# Redesigning a helical minibinder against a HEPN domain protein

The target is a HEPN domain-containing protein from the DPANN group: MKIFEFNNLLNDEEVLQRRLKEYEEKNLFKKQNPERSEIQGHLAKADHNLRFIQDNLKLGYFDWCITGCYYAVYHCALSLLLHKGYSTKMHDATLCLLIKEYYTKGVTKEDLELINNFF

The starting binder has 63 residues: RKRRRERRRRELAIRLKIAEAAKREFEEYDDDEDDDDDYDEALIILLFKTLVFMFRIFMEFAQ

Structure prediction before any mutation:
Amino acid sequence: MKIFEFNNLLNDEEVLQRRLKEYEEKNLFKKQNPERSEIQGHLAKADHNLRFIQDNLKLGYFDWCITGCYYAVYHCALSLLLHKGYSTKMHDATLCLLIKEYYTKGVTKEDLELINNFF
Amino acid sequence: RKRRRERRRRELAIRLKIAEAAKREFEEYDDDEDDDDDYDEALIILLFKTLVFMFRIFMEFAQ
């Protein structure tokens, strides 16, 4: 998402809540009971990408390491949101929910900026 | 400088081990008789922060 839009979502709770309501109405995320097996599935995919990163690091393919890190980070973010009872279908919904649930509670602006900038 | 790159590679190796340990501990929690949701969340947050740190390092290597 554009950086000015991202900053507005970080700084204005009402903007964030309106955006999340819009996304929910469009079925871009949903609330569900946390399921440990689904969380473990995403963490297994994150682990798979860690192994991909290790192999490509030994070979010097740093661009593949970047791709692997992004997917690992993204699956880990999905695990965090599942732990809070959210399932998402798009990048921007994931970002908004991370802002709502985790900004200043373990996830920084810089973390979210890095994720947003990769897309 | 080459020494800075070697230091960052060492930092990556440490972070890879931390990430693998966090994921393993979450999976070994199948003998958990209750839900320690705060502990599980802390493990996932640790994994997330570790992966983001690695991501920043790799973005530097690619430049």
């Amino acid at each position: 998402m554009k950086i000015f839009e991202f900053n507005n979502l970080l700084n204005d709770e009402e903007v964030l809540q309106r955006r999340l309501k819009e996304y929910e109405e469009k079925n871009l995320f949903k609330k569900q009971n946390p399921e440990r097996s689904e969380i473990q599935g995403h963490l297994a995919k994150a682990d798979h990408n860690l192994r991909f990163i290790q192999d490509n690091l030994k070979l010097g393919y740093f661009d593949w390491c970047i791709t692997g890190c992004y997917y690992a980070v993204y699956h880990c973010a999905l695990s965090l949101l599942l732990h809070k009872g959210y399932s998402t279908k798009m990048h921007d919904a994931t970002l908004c929910l991370l802002i709502k649930e985790y900004y200043t509670k373990g996830v920084t602006k810089e973390d979210l900026e890095l994720i947003n900038n990769f897309f | 400088r080459k020494r800075r790159r070697e230091r960052r590679r060492r930092e990556l190796a440490i972070r890879l081990k931390i990430a693998e340990a966090a994921k393993r501990e979450f999976e070994e929690y199948d003998d958990d008789e209750d839900d320690d949701d705060d502990y599980d969340e802390a493990l996932i947050i640790l994994l997330f922060k570790t992966l983001v740190f690695m991501f920043r390092i790799f973005m530097e290597f690619a430049q």

The site is largely helical. The binder's second helix covers a hydrophobic stretch including the target's Ile66, Cys69, Val73 and Phe118, while its first helix runs past the target's Arg36, Leu43, Leu50 and Gln54. All structures and binding outcomes here are predictions, with no measurements behind them. Each variant is built on the current lead, the best design so far, and compared with it.

Variant 1. We score tryptophan in place of the binder's Phe55, and the verdict is a predicted gain. Phenylalanine touches the target's Ile66, Cys69, Tyr70, Leu114 and Phe118. Tryptophan keeps these and adds Val73 and Ile115, so the larger ring probably fills the pocket better. This becomes the current lead.

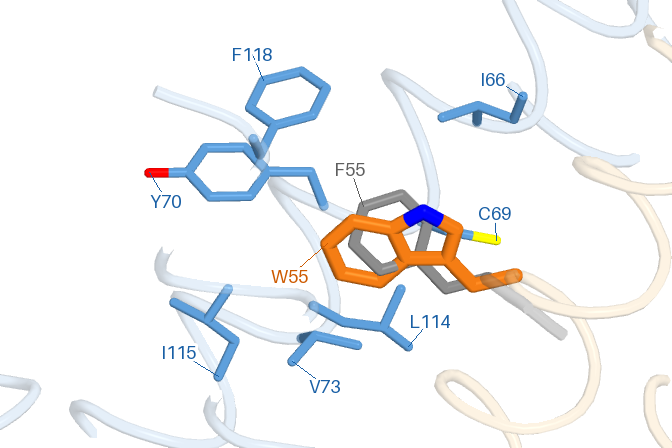
Tryptophan in place of Phe55 among Ile66, Tyr70, Val73 and Phe118, with the old side chain gray, the new one orange and target residues blue. Throughout, dashed lines are the polar contacts of just the one model drawn; the text follows the consensus of the predictions, so the two can differ.

Variant 2. With glutamate in place of the binder's Phe26, the model honestly looks like a step backward. Phenylalanine lies against the target's Arg36, Gln40 and Leu43, and its backbone hydrogen-bonds to Arg36. Glutamate holds no lasting contact, which suggests that the ring's surface matters more than an opposite charge.

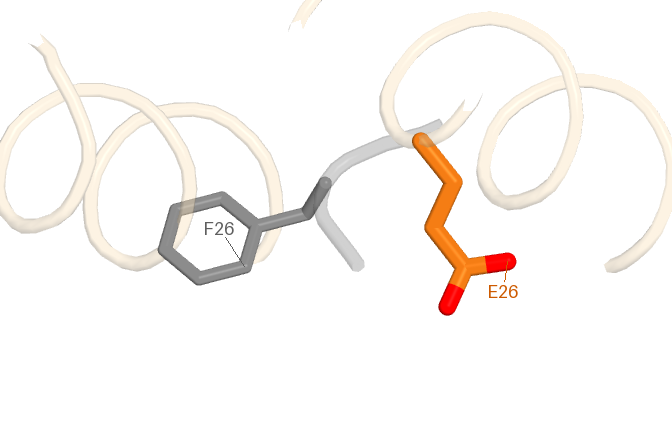
Glutamate in place of Phe26, with the old binder overlaid on the new pose.

Variant 3. Glycine in place of the binder's Ala19 is predicted to underperform the current lead. Alanine's methyl group rests on the target's Leu50, and glycine loses that contact. Its flexibility may also loosen the helix.

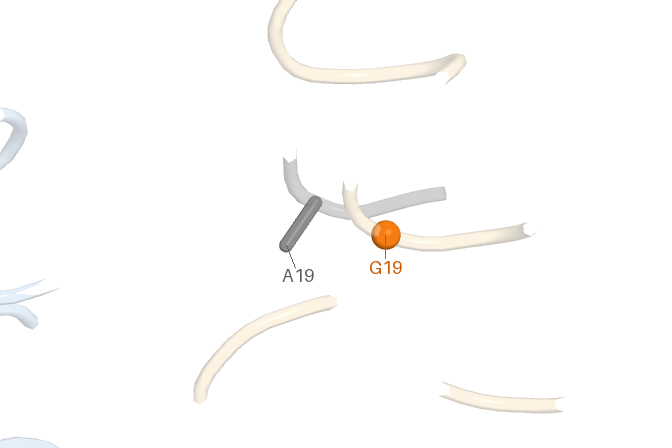
Glycine in place of Ala19, with the old binder overlaid on the new pose.

Variant 4. Next come valine in place of the binder's Tyr29 and phenylalanine in place of Trp55, for a predicted loss. Either residue at 29 only grazes the target's Arg36, while the smaller ring at 55 gives up the target's Val73 and Ile115. Variant 1 makes that ring the likelier cause.

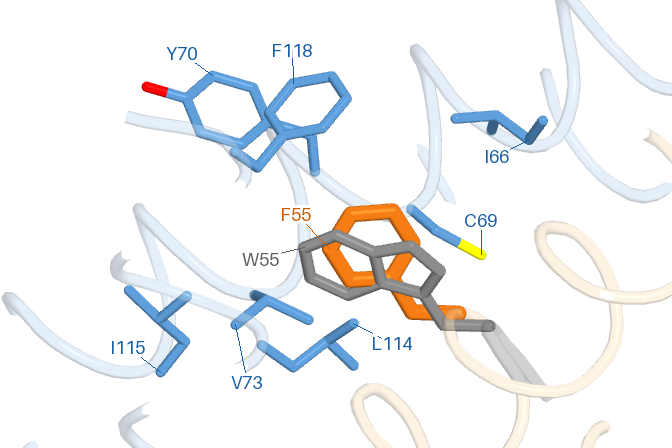
Phenylalanine in place of Trp55, near the target's Ile66, Val73, Ile115 and Phe118.

Variant 5. Leucine in place of the binder's Met54 looks like a setback in the model. Methionine brushes the target's Leu50, Ile53 and Cys69, whereas leucine settles on Cys69 alone. Contacts also slip elsewhere, so the branched side chain may shift how the binder sits.

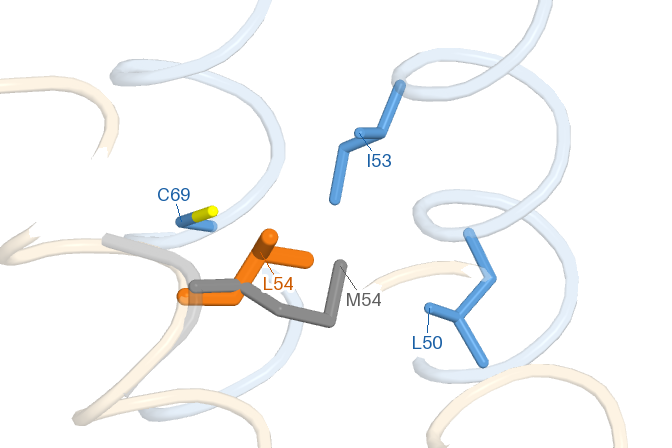
Leucine in place of Met54, beside the target's Leu50, Ile53 and Cys69.

Variant 6. Leucine in place of the binder's Phe61 is predicted to outperform the current lead, and it takes over. Both side chains touch the target's Phe62, which the binder's Phe58 now reaches too. Leucine may leave it more room, though the contacts offer little explanation.

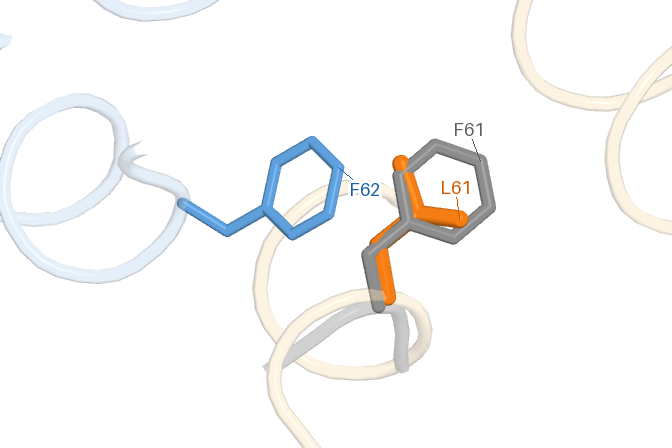
Leucine in place of Phe61, beside the target's Phe62.

Variant 7. For asparagine in place of the binder's Leu61, the computed verdict is a large loss. Contact with the target's Phe62 disappears, and the distant binder residue Phe26 lets go of the target's Arg36 and Ile39. A small polar amide seems a poor partner for that aromatic ring.

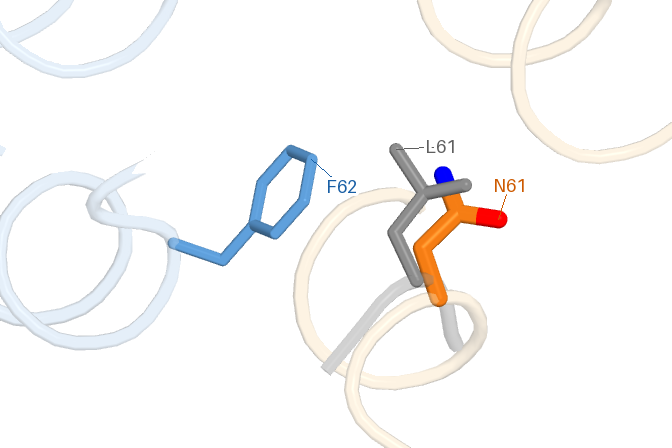
Asparagine in place of Leu61, with the target's Phe62.

Variant 8. Isoleucine in place of the binder's Trp55 looks like a step down in predicted binding. It keeps the target's Cys69, Leu114 and Phe118 but misses Ile66, Tyr70, Val73 and Ile115. The pocket appears to need bulk as well as hydrophobicity.

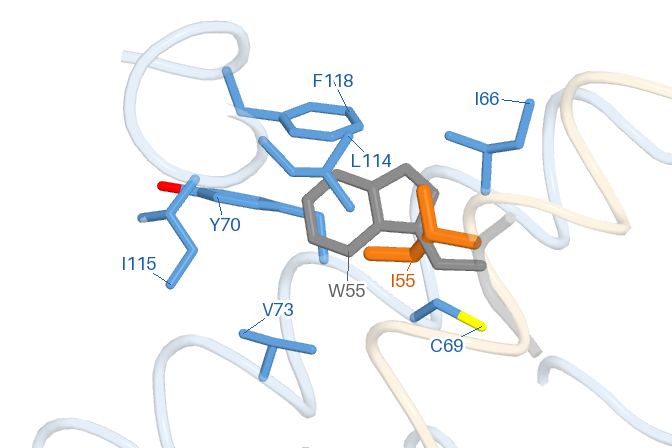
Isoleucine in place of Trp55, with the target's Cys69, Tyr70, Leu114 and Phe118.

Variant 9. Serine in place of the binder's Glu41 is predicted to fall far behind the current lead. Glutamate forms a salt bridge with the target's Lys84, hydrogen-bonds to Tyr102 and leans on His83. Serine, short and uncharged, keeps none of this, which likely explains the drop.

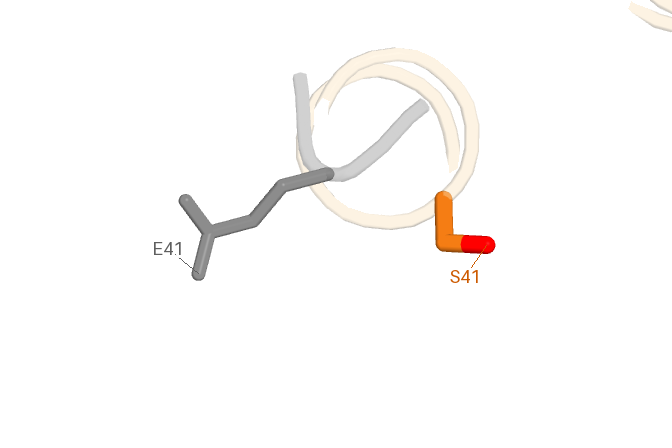
Serine in place of Glu41, with the old binder overlaid on the new pose.

Variant 10. We score isoleucine in place of the binder's Leu16 and glutamate in place of Trp55, and get a heavy predicted loss. The binder sits differently, with position 16 off the target's Gln54 and position 55 out of its pocket. Burying a charge there would be costly, but the two effects cannot be separated.

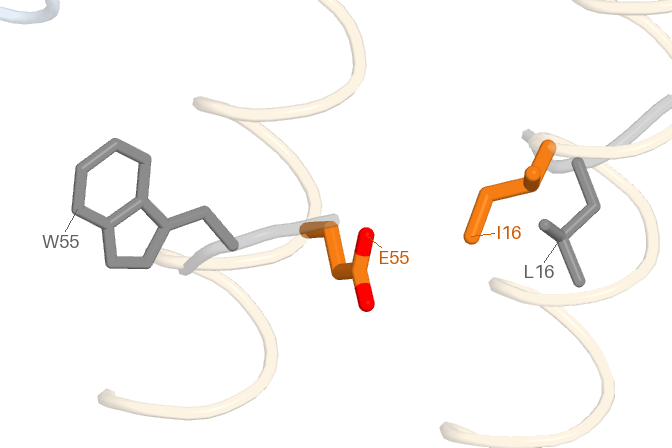
Isoleucine in place of Leu16 and glutamate in place of Trp55, with the old binder overlaid on the new pose.

Variant 11. With arginine in place of the binder's Glu20 and methionine in place of Phe48, the prediction honestly looks much worse. Glutamate pairs with the target's Arg51 and Gln54, while phenylalanine nestles among Val73, Cys76, Val107 and Ile115. Neither replacement holds a stable contact. Charge repulsion, the missing ring or both could be responsible.

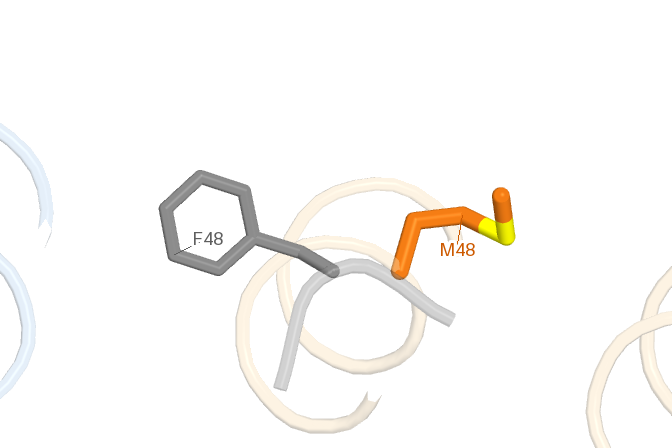
Methionine in place of Phe48, with the old binder overlaid on the new pose.

Variant 12. Lysine in place of the binder's Asp30, with phenylalanine in place of Leu51, roughly matches the current lead in the model. Lysine turns a salt bridge with the target's Arg36 into a meeting of like charges. Phenylalanine gives up the target's Val73 but adds Ala46, Ile53 and Cys76. The effects may cancel, and neither replacement is kept.

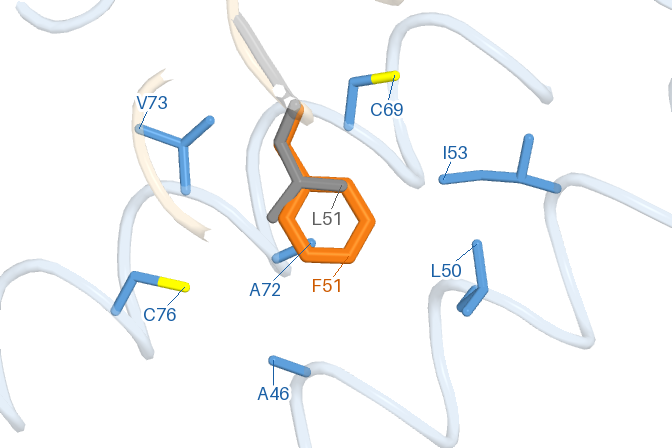
Phenylalanine in place of Leu51, among the target's Ala46, Leu50, Ile53, Ala72 and Cys76.

Variant 13. For leucine in place of the binder's Glu41 and tyrosine in place of Phe58, the verdict is a large predicted loss. Leucine still touches the target's His83 and Tyr102 but cannot make the salt bridge or hydrogen bond. Tyrosine trades the target's Phe62 and Ile66 for Leu57. Variant 9 casts suspicion on losing the glutamate, though tyrosine may contribute.

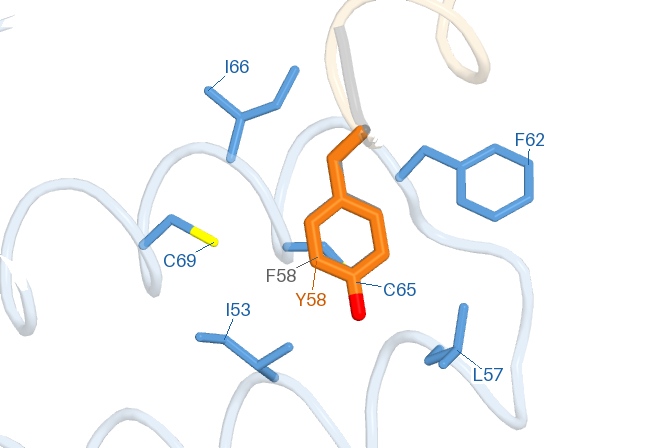
Tyrosine in place of Phe58, near the target's Ile53, Leu57, Phe62 and Cys69.

Variant 14. Asparagine in place of the binder's Glu20, with glutamine in place of Arg56, looks like a wash in the model. Position 20 loses its polar links to the target's Arg51 and Gln54, and position 56 its hydrogen bond to the backbone of the target's Glu110. These links seem dispensable, but the current lead stays.

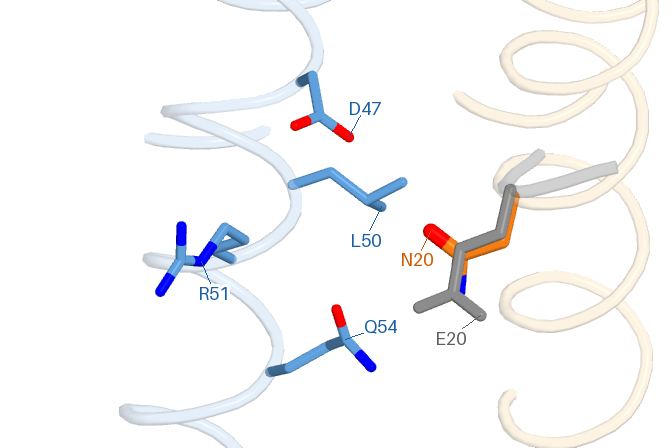
Asparagine in place of Glu20, near the target's Asp47, Leu50, Arg51 and Gln54.

Variant 15. Alanine in place of the binder's Phe58 is predicted to run about level with the current lead, which remains unchanged. Alanine keeps the target's Cys65 and Ile66 but loses Ile53, Phe62 and Cys69. The binder's Arg5 and Arg9 now reach the target's Phe62, perhaps compensating for the ring.

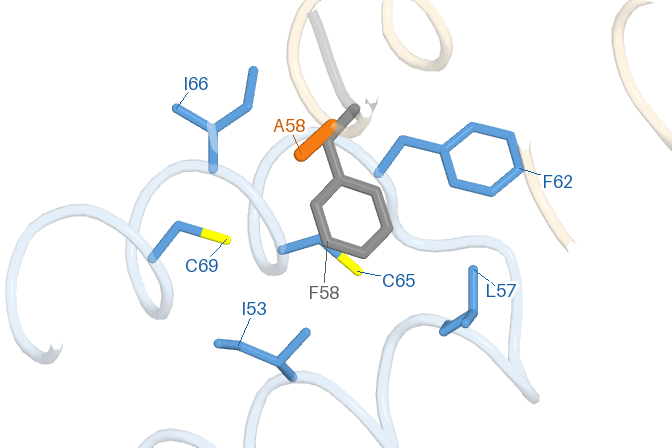
Alanine in place of Phe58, near the target's Phe62, Cys65 and Ile66.

Variant 16. We score threonine in place of the binder's Leu16 and lysine in place of Ala62, and the computed verdict is a steep loss. Lysine gains a salt bridge with the target's Asp63. However, threonine leaves the target's Gln54, and the binder's Leu12 and Ala19 also lose contacts. The first helix may be lifting away, though either replacement could cause that.

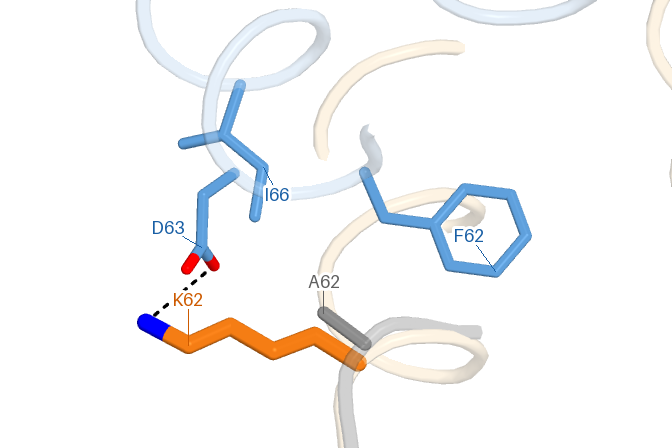
Lysine in place of Ala62, beside the target's Phe62, Asp63 and Ile66.

Variant 17. With phenylalanine in place of the binder's Asp30 and leucine in place of Asp40, the model looks like an improvement. Both aspartates give up salt bridges with the target's Arg36. The new ring spreads over the target's Arg36, Gln40 and Leu43, while leucine only skims Ile39 and Leu43. Nonpolar packing may suit this edge better, but the credit belongs to the pair, now in the current lead.

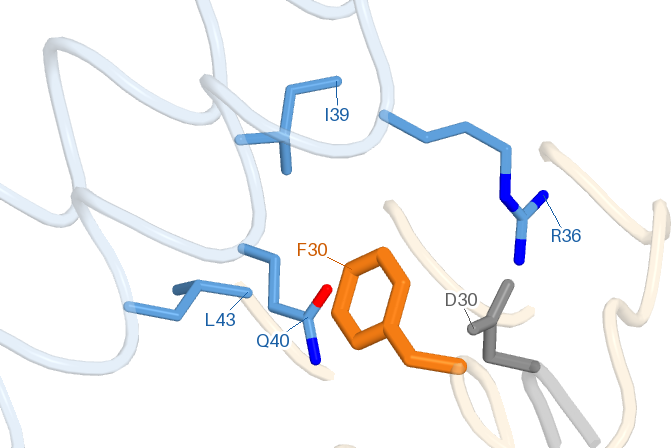
Phenylalanine in place of Asp30, with the target's Arg36, Ile39, Gln40 and Leu43.

Variant 18. Isoleucine in place of both Val52 and Met59 in the binder is predicted to roughly match the current lead. Position 52 gains the target's Leu114 as position 59 loses it, and the binder's Trp55 slips off the target's Ile66. Packing seems merely redistributed, and the pair is not kept.

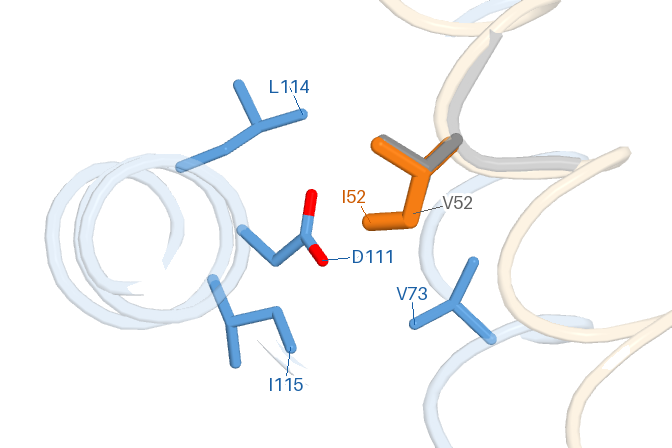
Isoleucine in place of Val52, near the target's Val73, Asp111, Leu114 and Ile115.

The best design overall is variant 17, carrying Phe30, Leu40, Trp55 and Leu61. It is predicted to bind far better than the start, with a confidently modelled interface.

Its sequence is: RKRRRERRRRELAIRLKIAEAAKREFEEYFDDEDDDDDYLEALIILLFKTLVFMWRIFMELAQ

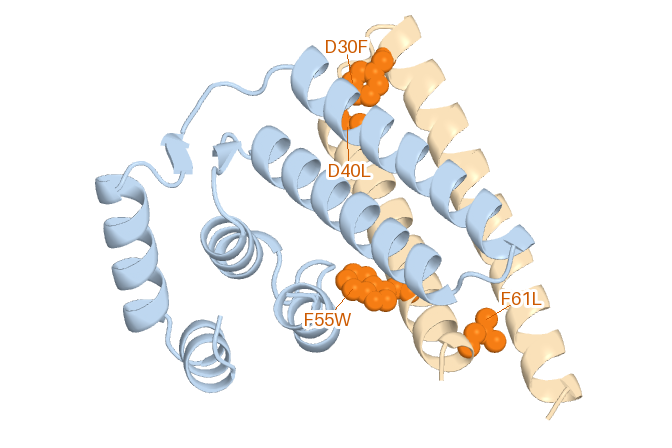
The final complex, with the target pale blue, the binder pale orange and side chains that differ from the start as orange spheres.

For this target, the predictions favor a hydrophobic second helix with tryptophan at binder position 55, filling the pocket around the target's Tyr70, Val73 and Phe118. They favor leucine at 61 against the target's Phe62, and glutamate at 41 for the target's Lys84 and Tyr102. Along the first helix, they prefer Ala19 and Phe26 to the alternatives tried, and Phe30 paired with the second helix's Leu40 near the target's Arg36. The binder's Met54 is worth keeping, as are Leu16 and Phe48, although those two were only changed alongside other residues.

The models argue against smaller side chains at binder position 55, a small polar one at 61, glycine at 19 and removing the acid at 41. They are more forgiving of alanine at 58 and of neutral amides at 20 and 56 together. Salt bridges are best judged individually, since the one to the target's Lys84 appears important while those to Arg36 can be traded for packing.